Designing a nanobody against the phosphocarrier protein HPr

An exposed strand edge next to a charged helix asks a binder for several kinds of chemistry at once. The strand offers backbone hydrogen bonds, which need precise geometry, while the helix presents lysines and glutamates, which are costly to remove from water, and nonpolar side chains lie between the two. This is the problem posed by a site on HPr, a phosphocarrier protein from Anaerobiospirillum.

The target sequence is MIEVTYKLTDPRGMHARPAGQLVKVLSGFKSSVQLGSGANRVDGKRLLAVMKLAMQQGDDLTLVFEGEDEAEAAKTAEEFLKQNL

The starting binder, a 126-residue nanobody, is DVQLVESGGGLVQAGGSLRLSCAASGFTFSDYNMYWGRQAPGKGREWVSGISDDGLIIAYASSVKGRFTISRDNAKNTLYLQMNNLKPEDTALYYCVKGDRKRRPVYGPDLDSAYWGQGTQVTVSS

Predicted structure:
Amino acid sequence: MIEVTYKLTDPRGMHARPAGQLVKVLSGFKSSVQLGSGANRVDGKRLLAVMKLAMQQGDDLTLVFEGEDEAEAAKTAEEFLKQNL
Amino acid sequence: DVQLVESGGGLVQAGGSLRLSCAASGFTFSDYNMYWGRQAPGKGREWVSGISDDGLIIAYASSVKGRFTISRDNAKNTLYLQMNNLKPEDTALYYCVKGDRKRRPVYGPDLDSAYWGQGTQVTVSS
């Protein structure tokens, strides 16, 4: 199990375009991925669930990966986040 | 030449706190992910925490999450580790670790090829 925290920089927060791109990236892995803020966790492979987090600029996004390819999933997610959000 | 100089270690009772510092020189500090590692007596080296070059991505080993806080000050070329609620099993030599120019994940349990400082000793008594 891998847990990573990322501070969102996009002034529009987690809006539909980068959320859709992130969900697509995460869905390419066998590992489960939970996204959240504090106690609120959602399935990171489901776009509507991710959008319901309503995350804003400056919020800390927690990503939790668990599965056989969790290390590669976490690495790929870090790269996506740094370049797109 | 790359130099990483750790400080802030010492002897502390269980439940206590310490703040480690790492003064970095010989490279552009703000271009690199940085890490803390540790080595307990008779054990291999262990990744503890990582932080991205801009400070936006952070990860912790499960054994320290909620107790340790990594941070960096790029203006001062300094990496920090605030350690709270220390336990005897935290006793180790703690190392500042520099990533390479190639992008490496902030979560990085395999830092064998990274540059490690000399370390600062943390001893936690029961």
């Amino acid at each position: 199990m891998i847990e990573v925290t990322y501070k969102l920089t996009d002034p529009r927060g987690m809006h539909a375009r980068p959320a859709g791109q992130l969900v697509k990236v995460l869905s390419g892995f066998k590992s489960s991925v939970q996204l959240g803020s504090g106690a609120n966790r959602v399935d990171g492979k489901r776009l509507l669930a991710v959008m319901k987090l309503a995350m804003q600029q400056g919020d800390d996004l927690t990503l939790v990966f668990e599965g056989e390819d969790e290390a590669e999933a976490a690495k790929t997610a870090e790269e996506f986040l740094k370049q797109n959000l | 030449d790359v130099q990483l100089v750790e400080s802030g270690g010492g002897l502390v009772q269980a439940g206590g706190s310490l703040r480690l510092s790492c003064a970095a020189s010989g490279f552009t500090f703000s271009d690199y992910n940085m890490y803390w590692g540790r080595q307990a007596p008779g054990k291999g080296r262990e990744w503890v925490s990582g932080i991205s070059d801009d400070g936006l991505i952070i990860a912790y080993a499960s054994s320290v999450k909620g107790r340790f806080t990594i941070s960096r000050d790029n203006a001062k070329n300094t990496l920090y580790l605030q350690m709270n609620n220390l336990k005897p099993e935290d006793t180790a030599l703690y190392y500042c670790v520099k990533g390479d120019r190639k992008r490496r994940p902030v979560y990085g349990p395999d830092l064998d090829s990274a540059y490690w400082g000399q370390g600062t000793q943390v001893t936690v008594s029961s």

Every structure and outcome here is a model's prediction, and none comes from an experiment. Numbering runs sequentially along each chain, not by an antibody scheme. Substitutions are always in the binder, and each variant is compared with the baseline, the best design so far.

At the start, the binder's CDR2 loop pairs its backbone with target Thr5 and Lys7, and its Asp53 and Asp54 form salt bridges to target Lys82. CDR3 meets the target helix at Lys75 and Glu78, while binder framework residue Lys65 pairs with target Glu3.

We begin with p.Pro105His, replacing a CDR3 proline that rests against target Lys75. When you put it into the binder, predicted affinity falls sharply. Histidine keeps the lysine contact, and binder Ile57 now touches target Lys82, so the contacts do not explain the drop. Proline restricts its backbone and may help shape the loop in this setting.

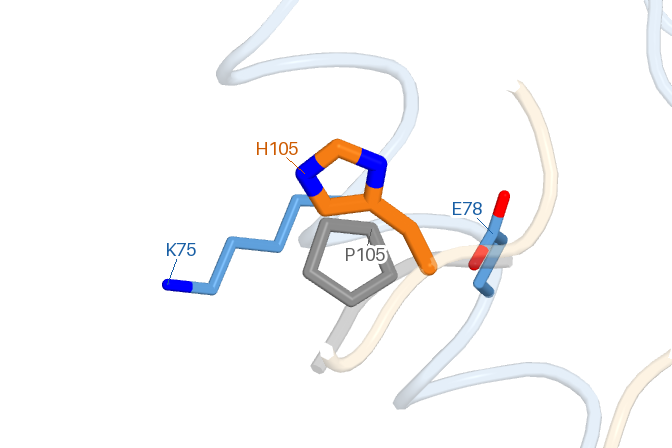
The p.Pro105His substitution beside target Lys75 and Glu78, with the old side chain gray, the new one orange and target residues blue. Only one of the repeated predictions is pictured each time, with dashes for its possible hydrogen bonds; the text counts only contacts that most of the models share.

Next, p.Pro105Leu trades the same proline on target Lys75 for a nonpolar chain. It appears detrimental to predicted binding. Leucine still meets Lys75 and binder Ile57 gains target Lys82, but binder Leu56 stops packing against target Lys7. These distant changes suggest a small shift of the whole binder.

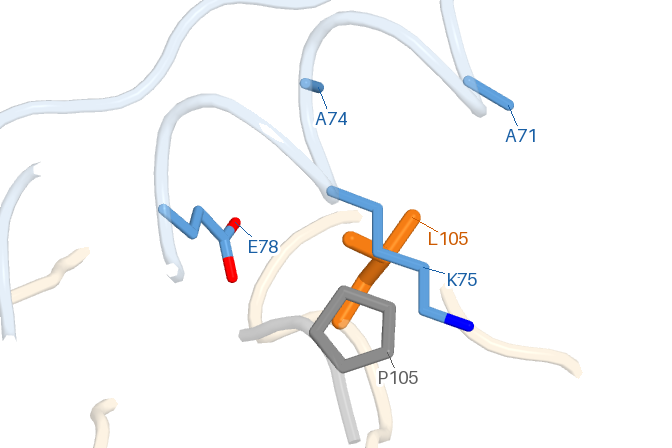
The p.Pro105Leu substitution with target Ala71, Ala74, Lys75 and Glu78.

In CDR2, p.Ile58Leu alters a residue whose backbone hydrogen-bonds to that of target Thr5. This change within the binding region disfavors modelled binding. The hydrogen bond survives, but the salt bridge from binder Asp54 to target Lys82 disappears, which may contribute to the loss.

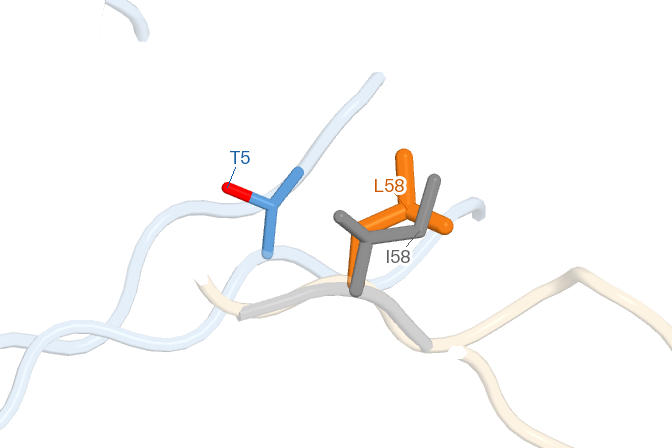
The p.Ile58Leu substitution opposite target Thr5.

The substitution p.Val106Leu lengthens a CDR3 residue that bonds to target Glu78 through its backbone. After it, computed affinity is much lower, and the binder can no longer be placed reliably. Valine branches right next to the backbone, and that shape may help hold the loop in its bonding position.

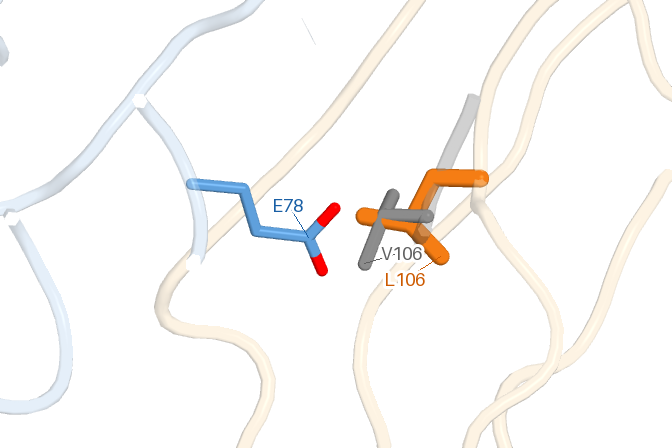
The p.Val106Leu substitution near target Glu78.

The pair p.Asp54Ser/p.Leu56Trp changes the aspartate that bridges to target Lys82 and a leucine that lies against target Tyr6, Lys7 and Thr9 while pairing backbones with Lys7. With both, the binder is predicted to bind far less tightly. No trustworthy complex emerges, and lost charge, added bulk or both could be responsible.

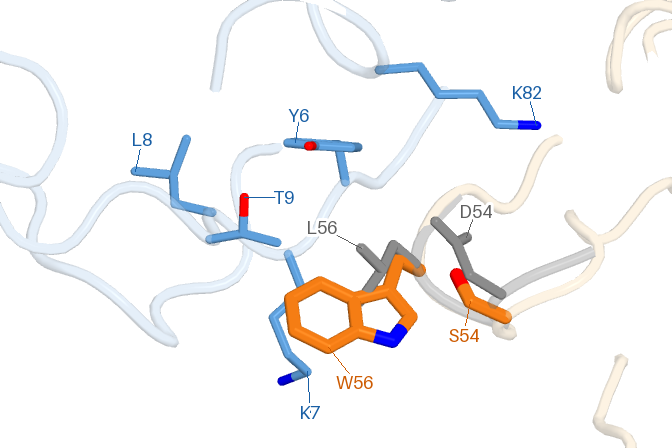
The p.Asp54Ser/p.Leu56Trp pair with target Tyr6, Lys7, Leu8, Thr9 and Lys82.

Now consider p.Leu56Trp/p.Ile58Asn, at the residues that pair with the backbone of target Lys7 and Thr5. The computed verdict is a large loss, with no settled binding geometry. A bulky ring and a polar amide may disturb the strand pairing, though their effects are not separated here.

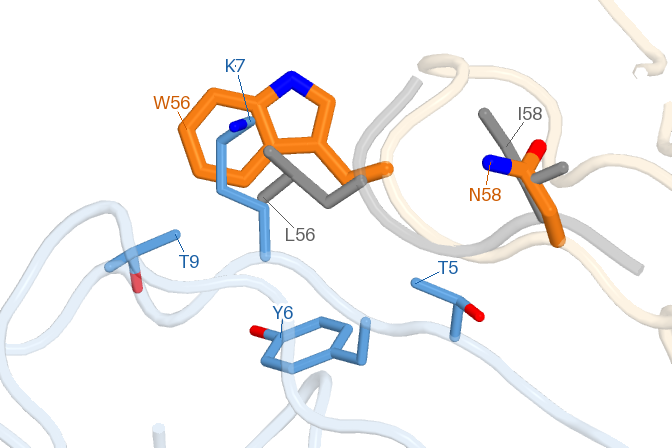
The p.Leu56Trp/p.Ile58Asn pair along target Thr5, Tyr6, Lys7 and Thr9.

The variant p.Ile58Tyr puts an aromatic ring on the backbone partner of target Thr5. When you introduce it, predicted affinity roughly holds. Tyrosine keeps the hydrogen bond and also leans on Thr5. There seems to be room for a ring, but the added contact brings no clear benefit, and the baseline keeps isoleucine.

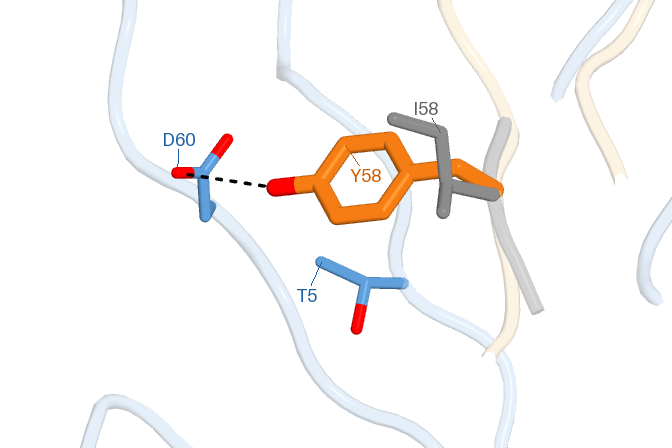
The p.Ile58Tyr substitution with target Thr5 and Asp60.

In CDR3, p.Tyr107Asp replaces a tyrosine that touches target Ile2 and bonds through its backbone to target Glu78. It appears severely detrimental to modelled binding, and the binder's placement becomes uncertain. Aspartate removes nonpolar surface and brings negative charge near a glutamate, both plausible penalties.

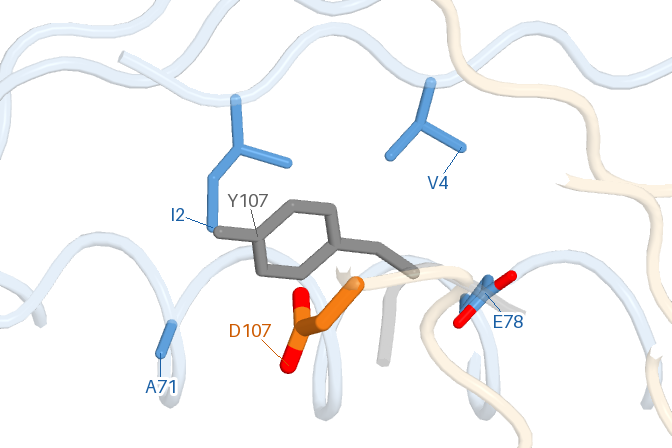
The p.Tyr107Asp substitution among target Ile2, Val4, Ala71 and Glu78.

Taken alone, p.Ile58Asn replaces the isoleucine opposite target Thr5 with a small amide. This disfavors binding in the prediction. The backbone bond remains, so the contacts offer no explanation. One possibility is that asparagine adopts strand geometry less readily than isoleucine or tyrosine.

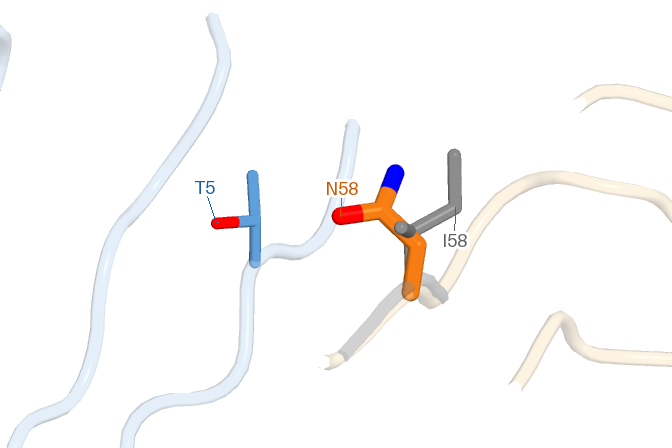
The p.Ile58Asn substitution opposite target Thr5.

The pair p.Ile58Thr/p.Ala59Arg changes that same partner of Thr5 and the neighboring alanine, which only grazes target Glu3 and Val4. Afterward, expected affinity is much lower, and the model finds no dependable arrangement. Arginine might seem a natural match for Glu3, but it may be too large here, and threonine could share the blame.

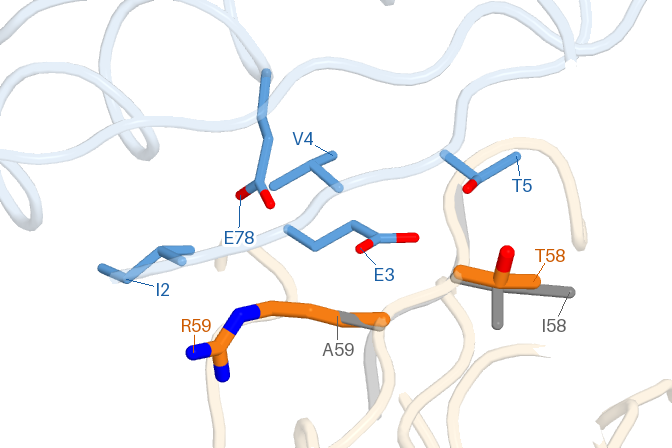
The p.Ile58Thr/p.Ala59Arg pair with target Ile2, Glu3, Val4, Thr5 and Glu78.

In p.Leu56Ser/p.Ile58Tyr, the leucine covering target Tyr6, Lys7 and Thr9 shrinks while the partner of target Thr5 grows. With these, the modelled binder appears to bind less tightly. Serine keeps Tyr6 and the backbone bond but gives up packing against Lys7 and Thr9. Tyrosine touches Thr5 and hydrogen-bonds to target Asp60, and binder Ile57 reaches target Lys82. Since tyrosine alone is neutral, the missing leucine surface is the likelier cause.

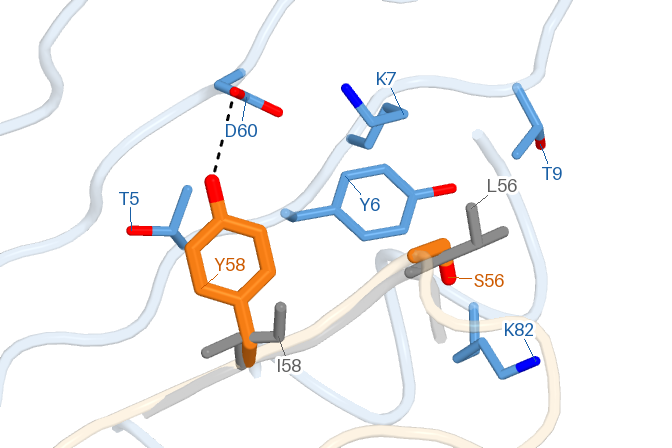
The p.Leu56Ser/p.Ile58Tyr pair with target Thr5, Tyr6, Lys7, Thr9, Asp60 and Lys82.

Next comes p.Leu56Val/p.Arg103Tyr, shortening the same leucine and replacing a CDR3 arginine that has no consistent target contact. The predicted verdict is a heavy loss, without a credible docked structure. Valine may fit the strand poorly, or the arginine may support its own loop.

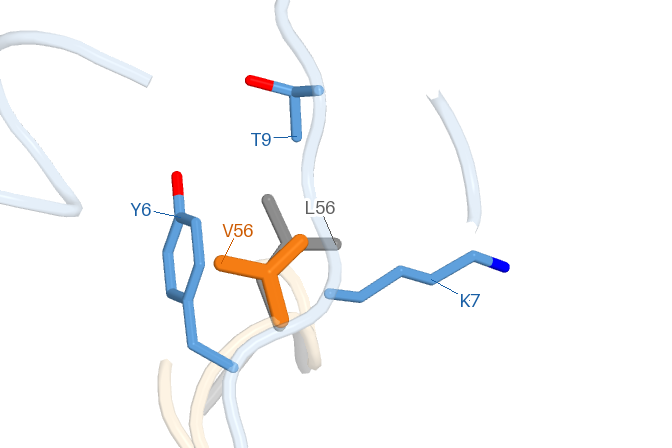
The p.Leu56Val substitution beside target Tyr6, Lys7 and Thr9.

The single substitution p.Leu56Gln makes the side chain over target Tyr6, Lys7 and Thr9 polar while roughly keeping its size. When you make it, computed affinity falls steeply and the complex is no longer well defined. This isolates position 56 and suggests that it needs nonpolar surface against the tyrosine ring and the lysine's hydrocarbon stem.

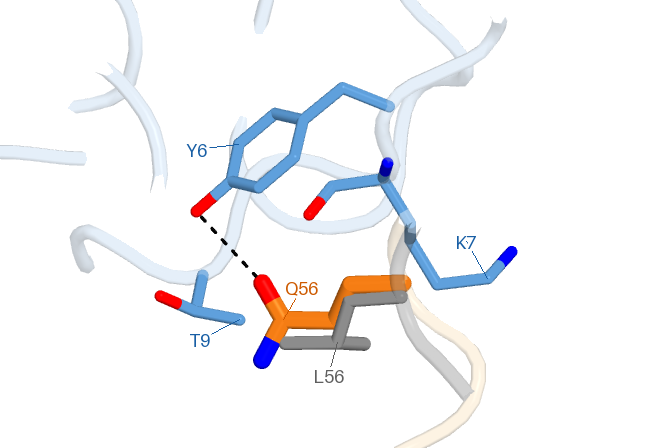
The p.Leu56Gln substitution beside target Tyr6, Lys7 and Thr9.

One residue along, p.Ile57Met replaces an isoleucine lying between Tyr6 on the target strand and Glu78 on the target helix. It appears beneficial to predicted binding and becomes the baseline. Methionine keeps those contacts and adds target Val4 and Leu81. Its longer, unbranched chain probably reaches farther into the nonpolar seam between strand and helix.

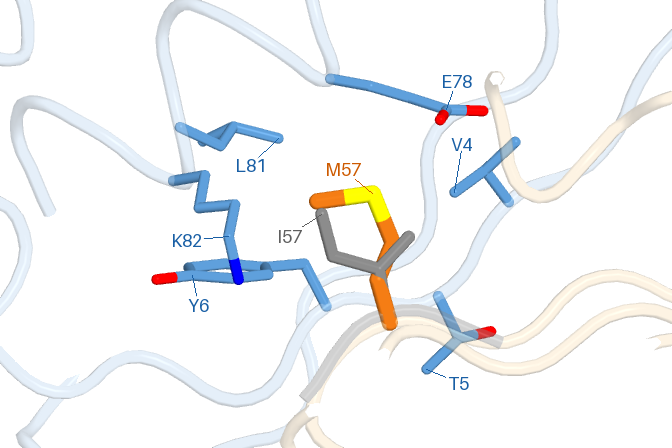
The p.Ile57Met substitution with target Val4, Thr5, Tyr6, Glu78, Leu81 and Lys82.

The pair p.Met57Ile/p.Val106Ala withdraws methionine from that seam and trims the valine whose backbone bonds to target Glu78. After both, modelled affinity is far lower, and no reliable placement remains. The reversion presumably costs something, but this variant differs from the well-placed starting design only at position 106, which again points to valine's shape.

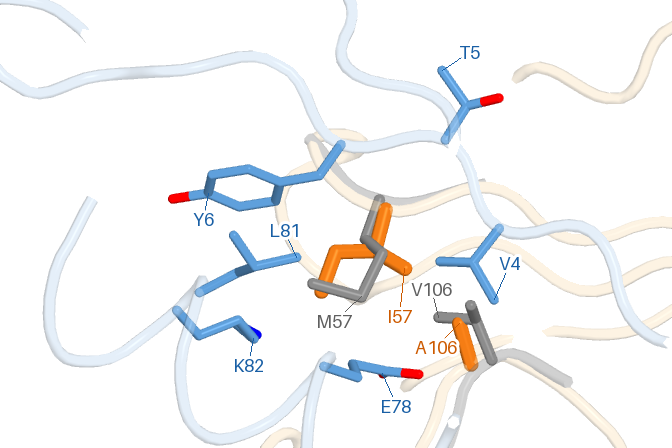
The p.Met57Ile/p.Val106Ala pair with target Val4, Thr5, Tyr6, Glu78, Leu81 and Lys82.

On the Met57 baseline, p.Ile58Ala/p.Pro105His changes the partner of target Thr5 and the proline against target Lys75. With these, the binder is predicted to bind more tightly, and both are carried forward. Alanine keeps the backbone bond, while histidine lies against target Lys75, Glu78 and Glu79 and hydrogen-bonds to Glu79. In the binder framework, Tyr60 now touches target Glu3 and pairs backbones with it, and Ser62 meets target Met1. The salt bridges from binder Asp54 and Lys65 are lost.

Recall that the same histidine alone is very costly in the starting design. Met57, Ala58 or both may let the binder settle differently, extending the strand pairing and bringing histidine to Glu79. Neither new substitution can take the credit alone.

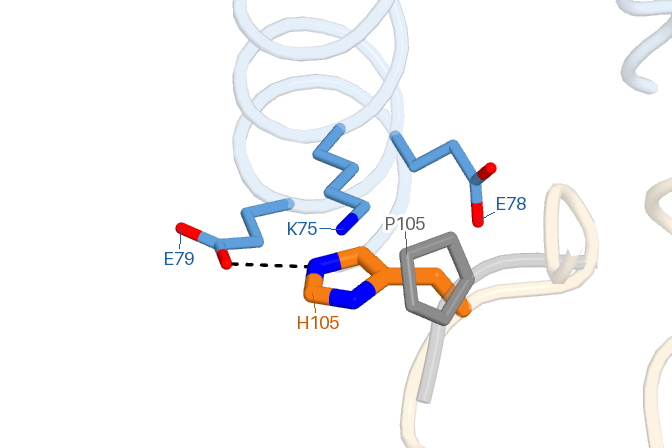
The p.Pro105His substitution against target Lys75, Glu78 and Glu79.

The pair p.Ala59Gly/p.Tyr107Asn alters the alanine skimming target Glu3 and Val4 and the tyrosine that now covers target Ile2, Ala71 and Lys75. The computed verdict is a large loss. Glycine's contact stays marginal, and asparagine keeps Ile2 and the backbone bond to target Glu78, even adding a hydrogen bond there, but loses Ala71 and Lys75. Binder Tyr60 and Lys65 also stop packing against target Glu3 and Val64, respectively. The missing ring, a more flexible backbone at glycine, or both may outweigh the new bond.

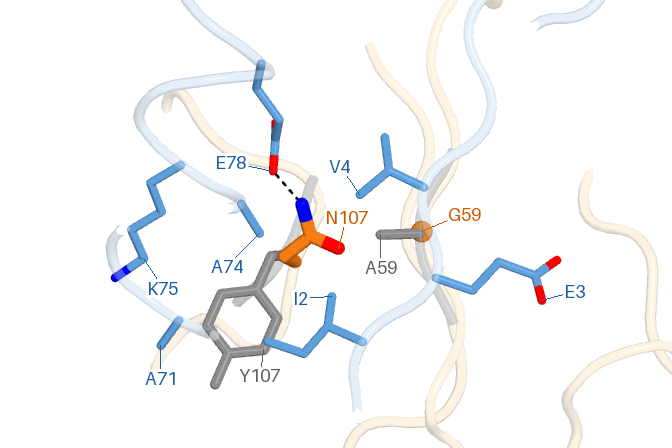
The p.Ala59Gly/p.Tyr107Asn pair with target Ile2, Glu3, Val4, Ala71, Lys75 and Glu78.

The best design overall carries p.Ile57Met/p.Ile58Ala/p.Pro105His. It is predicted to bind far better than the start, with a confidently modelled interface.

Its sequence is DVQLVESGGGLVQAGGSLRLSCAASGFTFSDYNMYWGRQAPGKGREWVSGISDDGLMAAYASSVKGRFTISRDNAKNTLYLQMNNLKPEDTALYYCVKGDRKRRHVYGPDLDSAYWGQGTQVTVSS

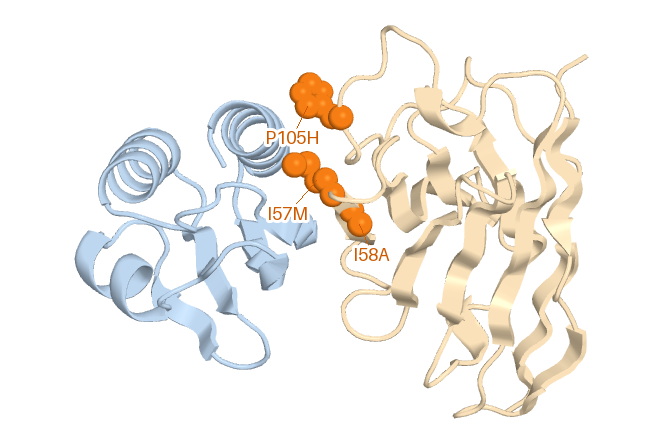
The final complex, with the target pale blue, the binder pale orange and the side chains that differ from the start as orange spheres.

For this target, the predictions favor a binder that extends the target's sheet, with binder positions 56, 58 and 60 pairing backbones with target Lys7, Thr5 and Glu3. They favor leucine at 56 and a flexible, nonpolar methionine at 57 to fill the seam beside the helix. In CDR3, they favor valine at 106 and aromatic tyrosine at 107, both offering their backbones to target Glu78. Histidine at 105, bonding to target Glu79, is favored only in the company of Met57 and a small alanine at 58.

The predictions argue against polar side chains at 56, leucine or asparagine at 58, resizing Val106 and placing an acid at 107. Tryptophan or valine at 56, asparagine at 107 and replacements for Ala59 also fare poorly, though they are seen only in combinations. Added contacts appear worthwhile only when the strand pairing and the nonpolar fit survive.